Changing a minibinder one residue at a time

The target is a carboxypeptidase regulatory-like domain-containing protein from Betaproteobacteria.

Target sequence: MNKKFLLPGLVIAAITFGSFATGARAGDGPIVHEAGGLSYVSGGVGEESLQRLREQVSEFNLKLVFAMASGEFLSNVRVAIADGKGKTLLEAISDGPWFLAKLPVGKYRVVATYAGKAIERSVAVDATALNTVDFRWEHE

Starting binder sequence: MSFEEFLELISREVEEIVQEYSETKQRMFRQINEEFIRMLRRAPDARSRVRAFRIFVRDMNNAGKAPKNPKFRRLFRLILRRIQ

This is the structural model for those sequences.
Amino acid sequence: MNKKFLLPGLVIAAITFGSFATGARAGDGPIVHEAGGLSYVSGGVGEESLQRLREQVSEFNLKLVFAMASGEFLSNVRVAIADGKGKTLLEAISDGPWFLAKLPVGKYRVVATYAGKAIERSVAVDATALNTVDFRWEHE
Amino acid sequence: MSFEEFLELISREVEEIVQEYSETKQRMFRQINEEFIRMLRRAPDARSRVRAFRIFVRDMNNAGKAPKNPKFRRLFRLILRRIQ
Repeated sequence: MNKKFLLPGLVIAAITFGSFATGARAGDGPIVHEAGGLSYVSGGVGEESLQRLREQVSEFNLKLVFAMASGEFLSNVRVAIADGKGKTLLEAISDGPWFLAKLPVGKYRVVATYAGKAIERSVAVDATALNTVDFRWEHE
Repeated sequence: MSFEEFLELISREVEEIVQEYSETKQRMFRQINEEFIRMLRRAPDARSRVRAFRIFVRDMNNAGKAPKNPKFRRLFRLILRRIQ
């Protein structure tokens, strides 16, 4: 028989082998992070990572895309998301050109910083529709 | 050389070439190569190997314009000859 007997604990254990922590775990694909009722995942370097993200897209309502104006993919982008009152809700480093987040319905300010250059966008999110926002840098 | 020795050769060549690039590009190129190696190991036939190779070249181009580098072009030709 397979692992079905252990499935009630699987969600809680989340296939973790160490401590329960927010952060990347070693493995085959992007890891969903959760904090304060928010969830996010980043990746998209390589087809396998991108396919994993495509499979999860319906779980999120905000998609950020990071590239050079020339079209080259970017990684290691610092992302900060603040609410309408200016309170920072989320700070993270992207693991690829895609950053997916699930936020409560409302308006937000998103600042993405690559190589010391920040781009800010005001965004609105809905409960069920994905809002896609492109960030493009002209130079490194 | 064996198939596994060939996969190791690809990774050694990629590691040598990526030293010319920024740290961020190096990490992306390494990740793309690791995926390519896994795809080659899983490929059941030549058609599947060629498909994996096309994905590899596309992703290397998107990460850092690898086809503009003669060292990468030589590596790509070497790989294509072996996997067909």

All structures here are computed, and every effect on binding is a prediction drawn from them, not a measurement.

The first mutant carries M28L in the binder's second helix, where methionine rests against the target's V45 and S75. Does M28L leave binding intact?

Prediction: No, it is expected to impair binding severely, and the starting design is kept. The mutant cannot be placed reliably on the target, so its contacts are unknown. Leucine is also hydrophobic, but it is shorter and branched, and may lack the reach and flexibility this spot needs.

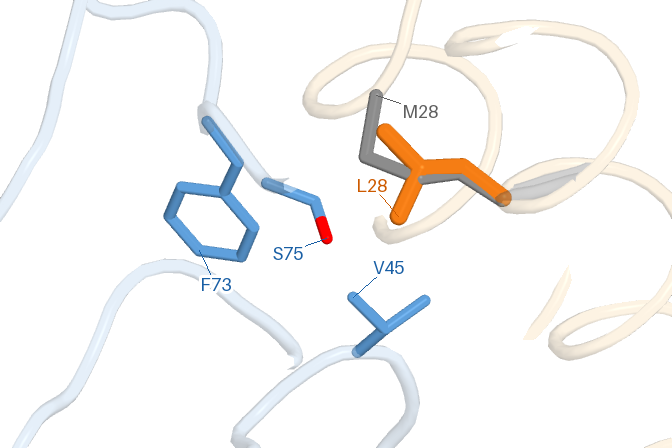
M28L is overlaid on the earlier pose, with the old side chain in gray, the new one in orange and target residues V45, F73 and S75 in blue. In every panel, a dashed line is a polar contact in that particular model; the text goes by what most predictions agree on, which may be fewer bonds.

One turn along the same helix, the binder's I32 lies against target V45. Should I prioritize I32W when choosing which binders to make?

Prediction: No, deprioritize it; modelled binding falls sharply. No dependable bound arrangement emerges. Tryptophan's double ring is probably too large for the space that isoleucine fills beside V45.

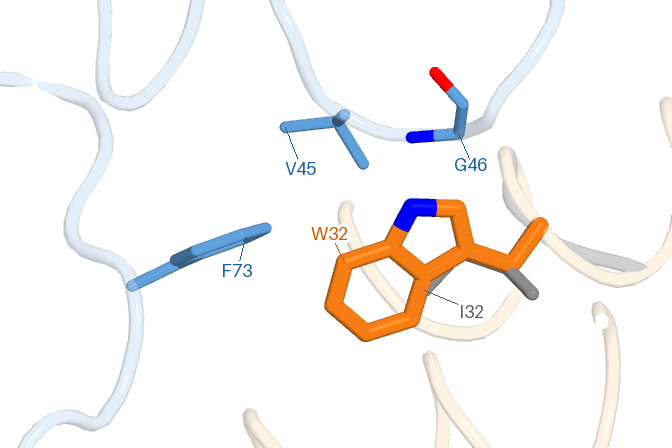
I32W is superimposed on the earlier pose beside target V45, G46 and F73.

The binder's R42, farther along the second helix, only grazes target E48. Before I put R42F on the order sheet, does it hurt binding?

Prediction: Yes, computed binding suffers badly, so R42 stays. The mutant's position on the target is uncertain, and the faint original contact does not explain so large a loss. Removing a positive charge near an acidic stretch of the target may contribute.

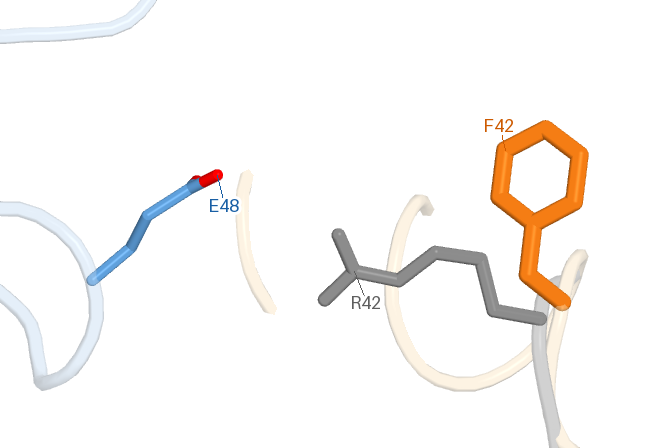
R42F is overlaid on the earlier pose near target E48.

Near the other end of that helix, the binder's T24 sits against target S75. True or false: the T24N mutant is predicted to bind less tightly than the starting design.

Prediction: False; it is predicted to bind more tightly, and it becomes the best design so far. N24 keeps the contact with S75, forms a hydrogen bond to its backbone and reaches target Y114. Binder M28 also gains contact with target L74. Asparagine's polar atoms extend farther than threonine's hydroxyl, which plausibly brings the target backbone within reach.

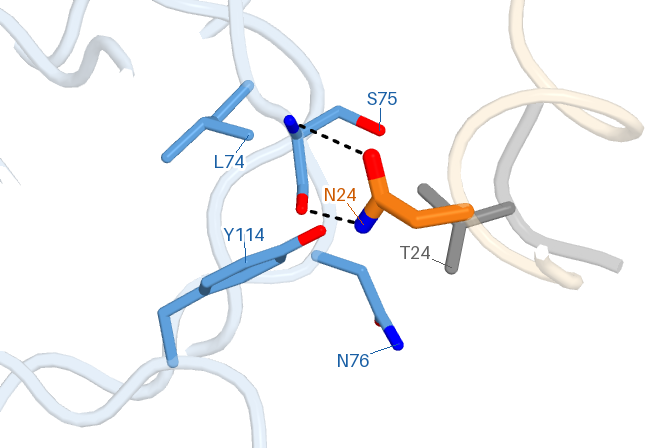
T24N is shown with target L74, S75, N76 and Y114.

In the third helix, the binder's N62 leans on target F73, and their backbones share a hydrogen bond. I only have budget for mutants that improve binding. Does N62Y qualify?

Prediction: It doesn't; modelled binding is about flat, and N62 is retained. Tyrosine makes the same hydrogen bond and also lies against F73. A bond between backbones needs no particular side chain, which may explain the tolerance.

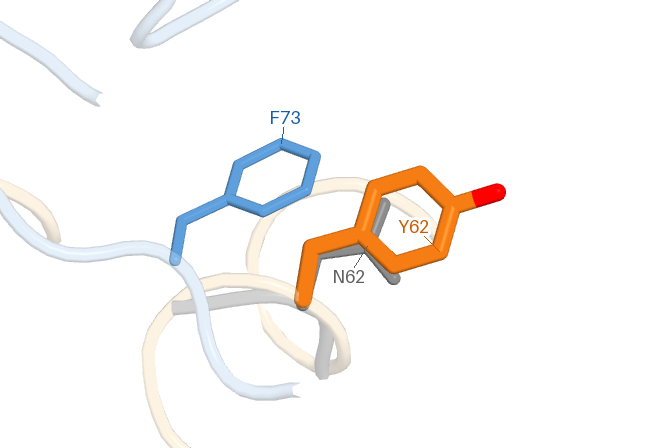
N62Y is shown next to target F73.

The binder's G64, in the loop after the third helix, has only marginal contact with target E72. Does G64H leave binding intact?

Prediction: No, it greatly impairs predicted binding, and the change is dropped. The mutant's placement is too uncertain to assign contacts. Glycine can adopt backbone angles that other residues resist, so histidine may distort the loop or crowd its surroundings.

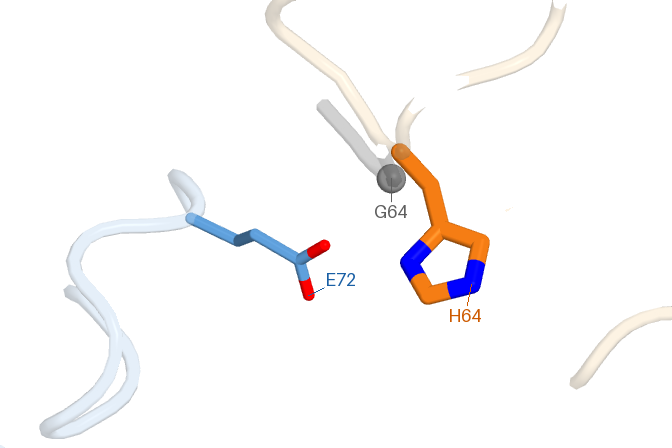
G64H is shown near target E72.

I32Y puts a different aromatic residue in place of the binder isoleucine that meets target V45. Should I prioritize it?

Prediction: No, deprioritize it; expected binding falls far below that of the best design so far. Again there is no trustworthy model of the complex. With both tyrosine and tryptophan faring poorly, the space beside V45 seems suited to a compact aliphatic side chain.

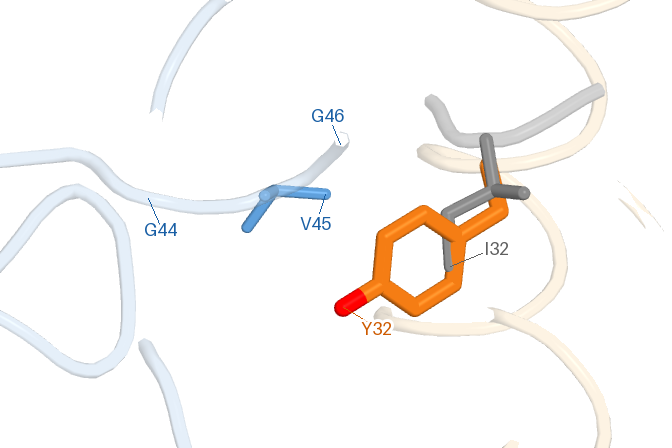
I32Y is shown with target G44, V45 and G46.

G64S adds just a small side chain to the binder's loop glycine, which skims target E72. Before I order it, does it hurt binding?

Prediction: Yes, modelled binding suffers heavily, and glycine stays. How this mutant would sit on the target is unresolved. Since even serine is costly, bulk alone is an unlikely explanation, and a need for glycine's backbone freedom fits better.

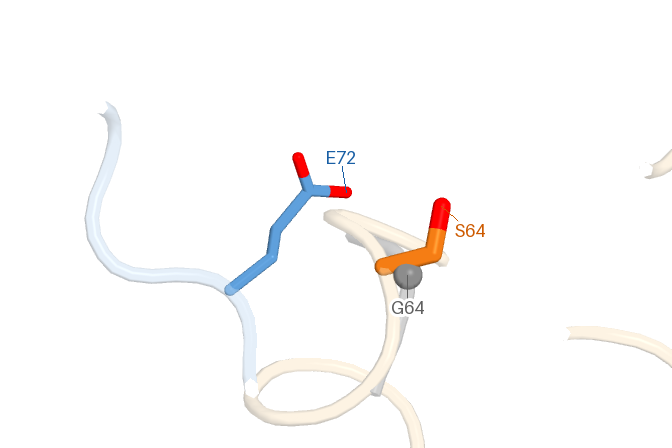
G64S is superimposed on the earlier pose near target E72.

At the end of the third helix, the binder's A63 lightly brushes target E72 and F73. True or false: the A63V mutant is expected to bind less tightly than the best design so far.

Prediction: False; it is expected to bind more tightly, and A63V is carried forward with T24N. Valine still only brushes those two residues, while the binder shifts on the target and its N24 loses close contact with target Y114. The contacts do not explain the gain. The larger side chain might act indirectly, by altering how the helix end settles.

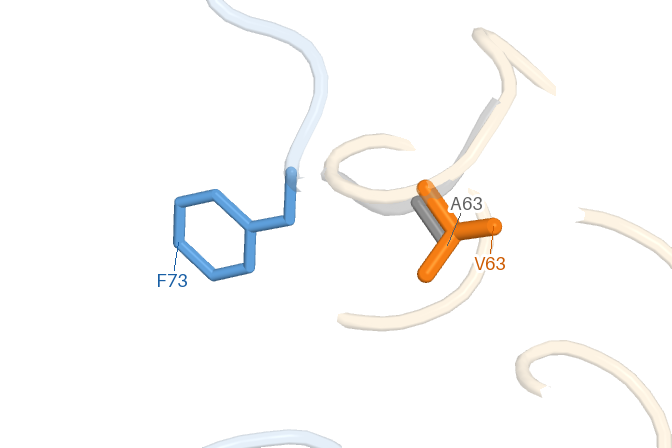
A63V is shown near target F73, with the old binder overlaid on the new pose.

In this shifted arrangement, the binder's N24 is only loosely in touch with target S75, N76 and Y114. My budget covers only improvements in binding. Does N24L qualify?

Prediction: It doesn't; computed binding goes down, so N24 remains. Leucine fits more closely against all three residues, but the binder moves and its M28 loses contact with target F73, L74 and S75. The local gain seems to be outweighed by poorer seating of the methionine.

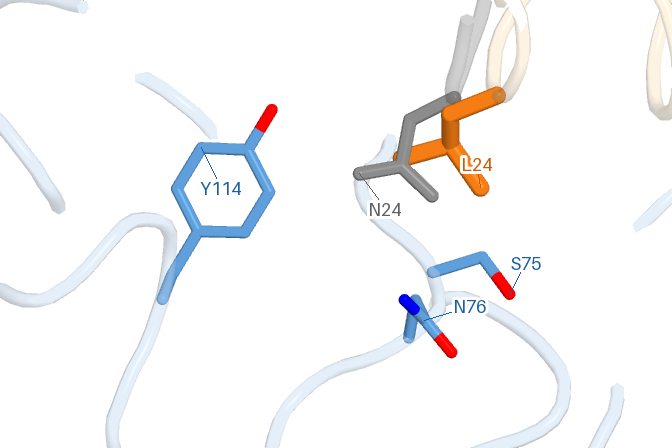
N24L is shown with target S75, N76 and Y114.

The binder's E35, in the second helix, lies against target G46, E47 and E48. It forms hydrogen bonds to the backbone of E47 and E48, close to the negative charge of E48. Does E35Q leave binding intact?

Prediction: Yes, and it improves predicted binding greatly. E35Q joins T24N and A63V in the best design so far. The binder shifts, and Q35 keeps the backbone hydrogen bonds while resting against G46 and E48. Glutamine has nearly the shape of glutamate without its charge, so it probably preserves the useful bonding while relieving repulsion.

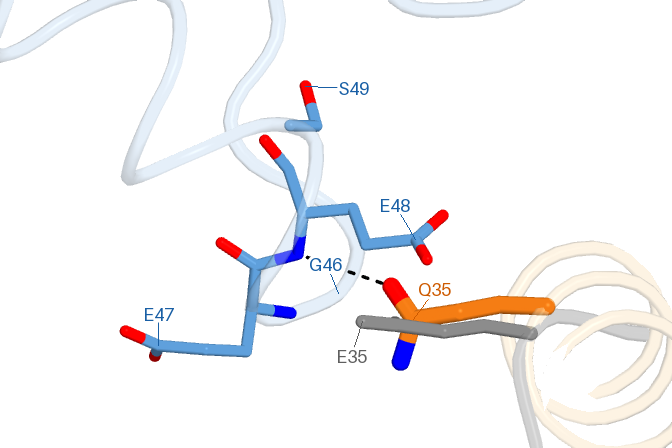
E35Q is shown with target G46, E47, E48 and S49.

From the third helix, the binder's R58 forms a salt bridge with target E47. Should R58I be a priority to make?

Prediction: No, deprioritize it; modelled binding falls, and R58 is kept. Isoleucine finds no lasting contact with the target. It is short and uncharged, so the lost pairing with E47 is the likely cost.

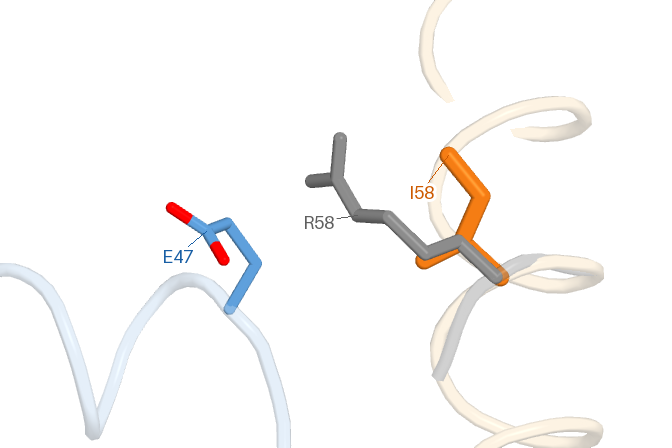
R58I is shown beside target E47.

G64R places a positive side chain at the binder's loop glycine, which is just within reach of the negative target residue E72. Before it goes on the order sheet, does it hurt binding?

Prediction: Yes, expected binding suffers greatly, and the change is set aside. Arginine makes no consistent target contact, and the binder repositions. Its N24 gains hydrogen bonds to target E72 and the F73 backbone, plus contact with L74. However, binder K25 loses its salt bridge to target E72, binder M28 leaves target S75, and binder Q35 leaves target G46. Three chemically different replacements have now fared badly, which suggests that the loop's shape depends on glycine.

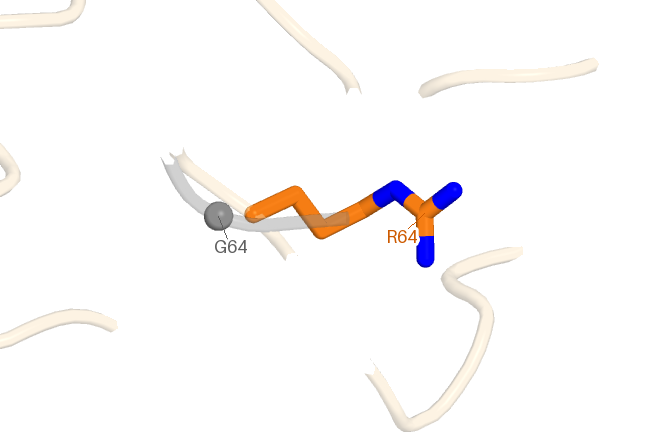
G64R is shown with the old binder overlaid on the new pose and no target residue near enough to draw.

The binder's V18 is in the first helix and has no persistent contact with the target. True or false: the V18I mutant is predicted to bind less tightly than the best design so far.

Prediction: False; predicted binding is roughly equal, and V18 stays. Isoleucine does not engage the target either. A conservative change away from the interface presumably disturbs little.

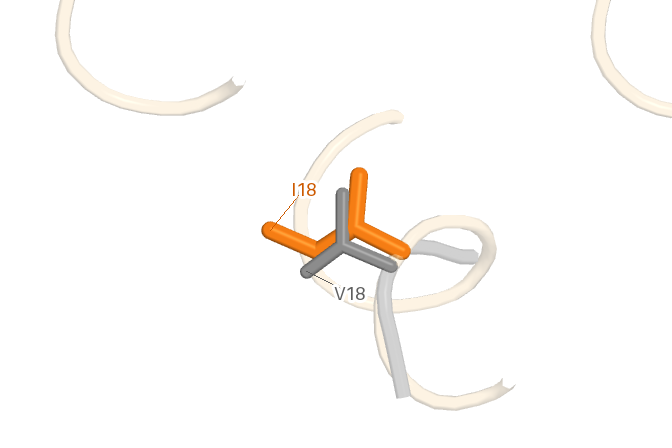
V18I is shown with no target residue close enough to include.

The binder's Q35 rests on target G46 and E48 and hydrogen-bonds to the backbone of E47 and E48. If I can only pay for mutants that improve binding, does Q35I qualify?

Prediction: It doesn't; computed binding drops steeply, so Q35 is retained. Isoleucine merely grazes target V45, and the binder shifts. Its R38 and R42 lose their salt bridges to target E48, and its I55 parts from target E47. A hydrocarbon side chain cannot make glutamine's hydrogen bonds, which may be what holds these neighbouring contacts in register.

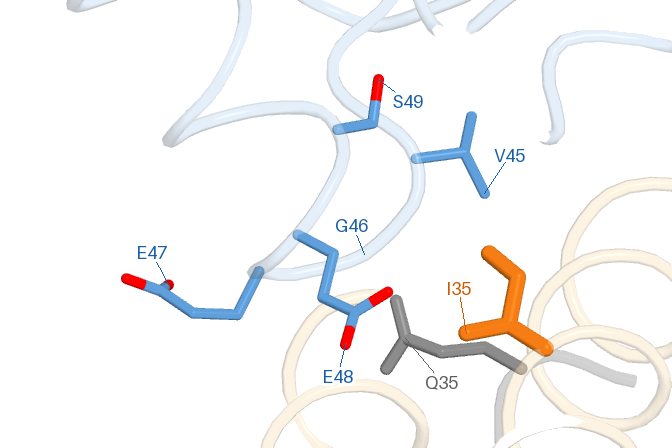
Q35I is shown with target V45, G46, E47, E48 and S49.

Q35T puts a shorter polar residue in place of the same binder glutamine, the one bonded to the backbone of target E47 and E48. Does it leave binding intact?

Prediction: No, it strongly impairs modelled binding and is not kept. Threonine touches target E48 but makes neither backbone hydrogen bond. The binder moves, and its D59 loses contact with target G46. Polarity alone appears insufficient, since only the longer glutamate and glutamine make those bonds.

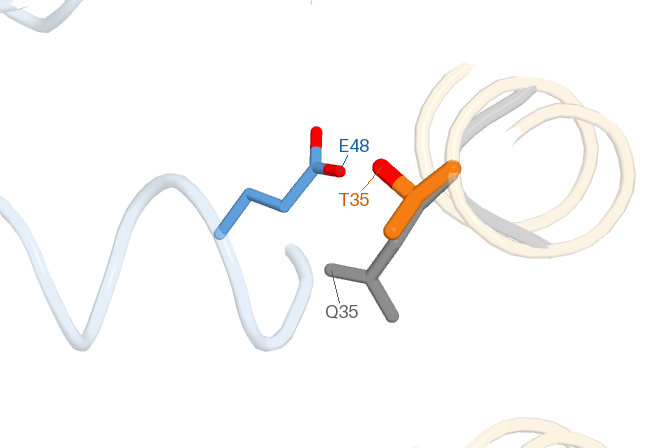
Q35T is shown near target E48, with the old binder superimposed on the new pose.

The best design overall carries T24N, E35Q and A63V. It is predicted to bind far better than the starting design, and its interface is modelled with confidence.

Final binder sequence: MSFEEFLELISREVEEIVQEYSENKQRMFRQINEQFIRMLRRAPDARSRVRAFRIFVRDMNNVGKAPKNPKFRRLFRLILRRIQ

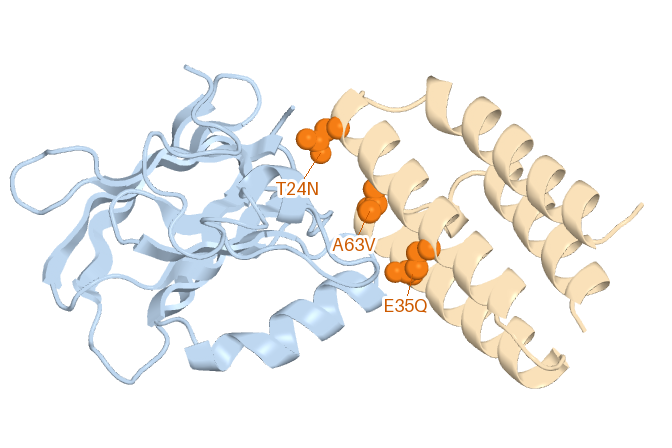
The whole final complex is shown with the target in pale blue, the binder in pale orange and the side chains changed by T24N, E35Q and A63V as orange spheres.

The predictions favor a binder whose second and third helices engage two stretches of the target, V45 to E48 and E72 to N76. At the first, binder position 35 does best with glutamine, which is neutral and long enough to hydrogen-bond to the backbone of target E47 and E48. Positive side chains complement these acids, with binder R38 and R42 pairing with E48 and binder R58 with E47. Target V45 is best met by a flexible methionine at binder position 28 and a compact isoleucine at 32.

At the second stretch, that same methionine covers target F73, L74 and S75. Asparagine is favored at binder position 24, where it bonds to the backbone of target S75 and touches Y114, while binder K25 pairs with target E72. Binder position 62 bonds to target F73 through its backbone and accepts asparagine or tyrosine. Valine at 63 and glycine at 64 are preferred despite having little direct contact.

The predictions argue against leucine at binder positions 24 or 28, large aromatic rings at 32, a negative charge or a short branched side chain at 35, hydrophobic replacements for R42 or R58, and giving up the glycine at 64.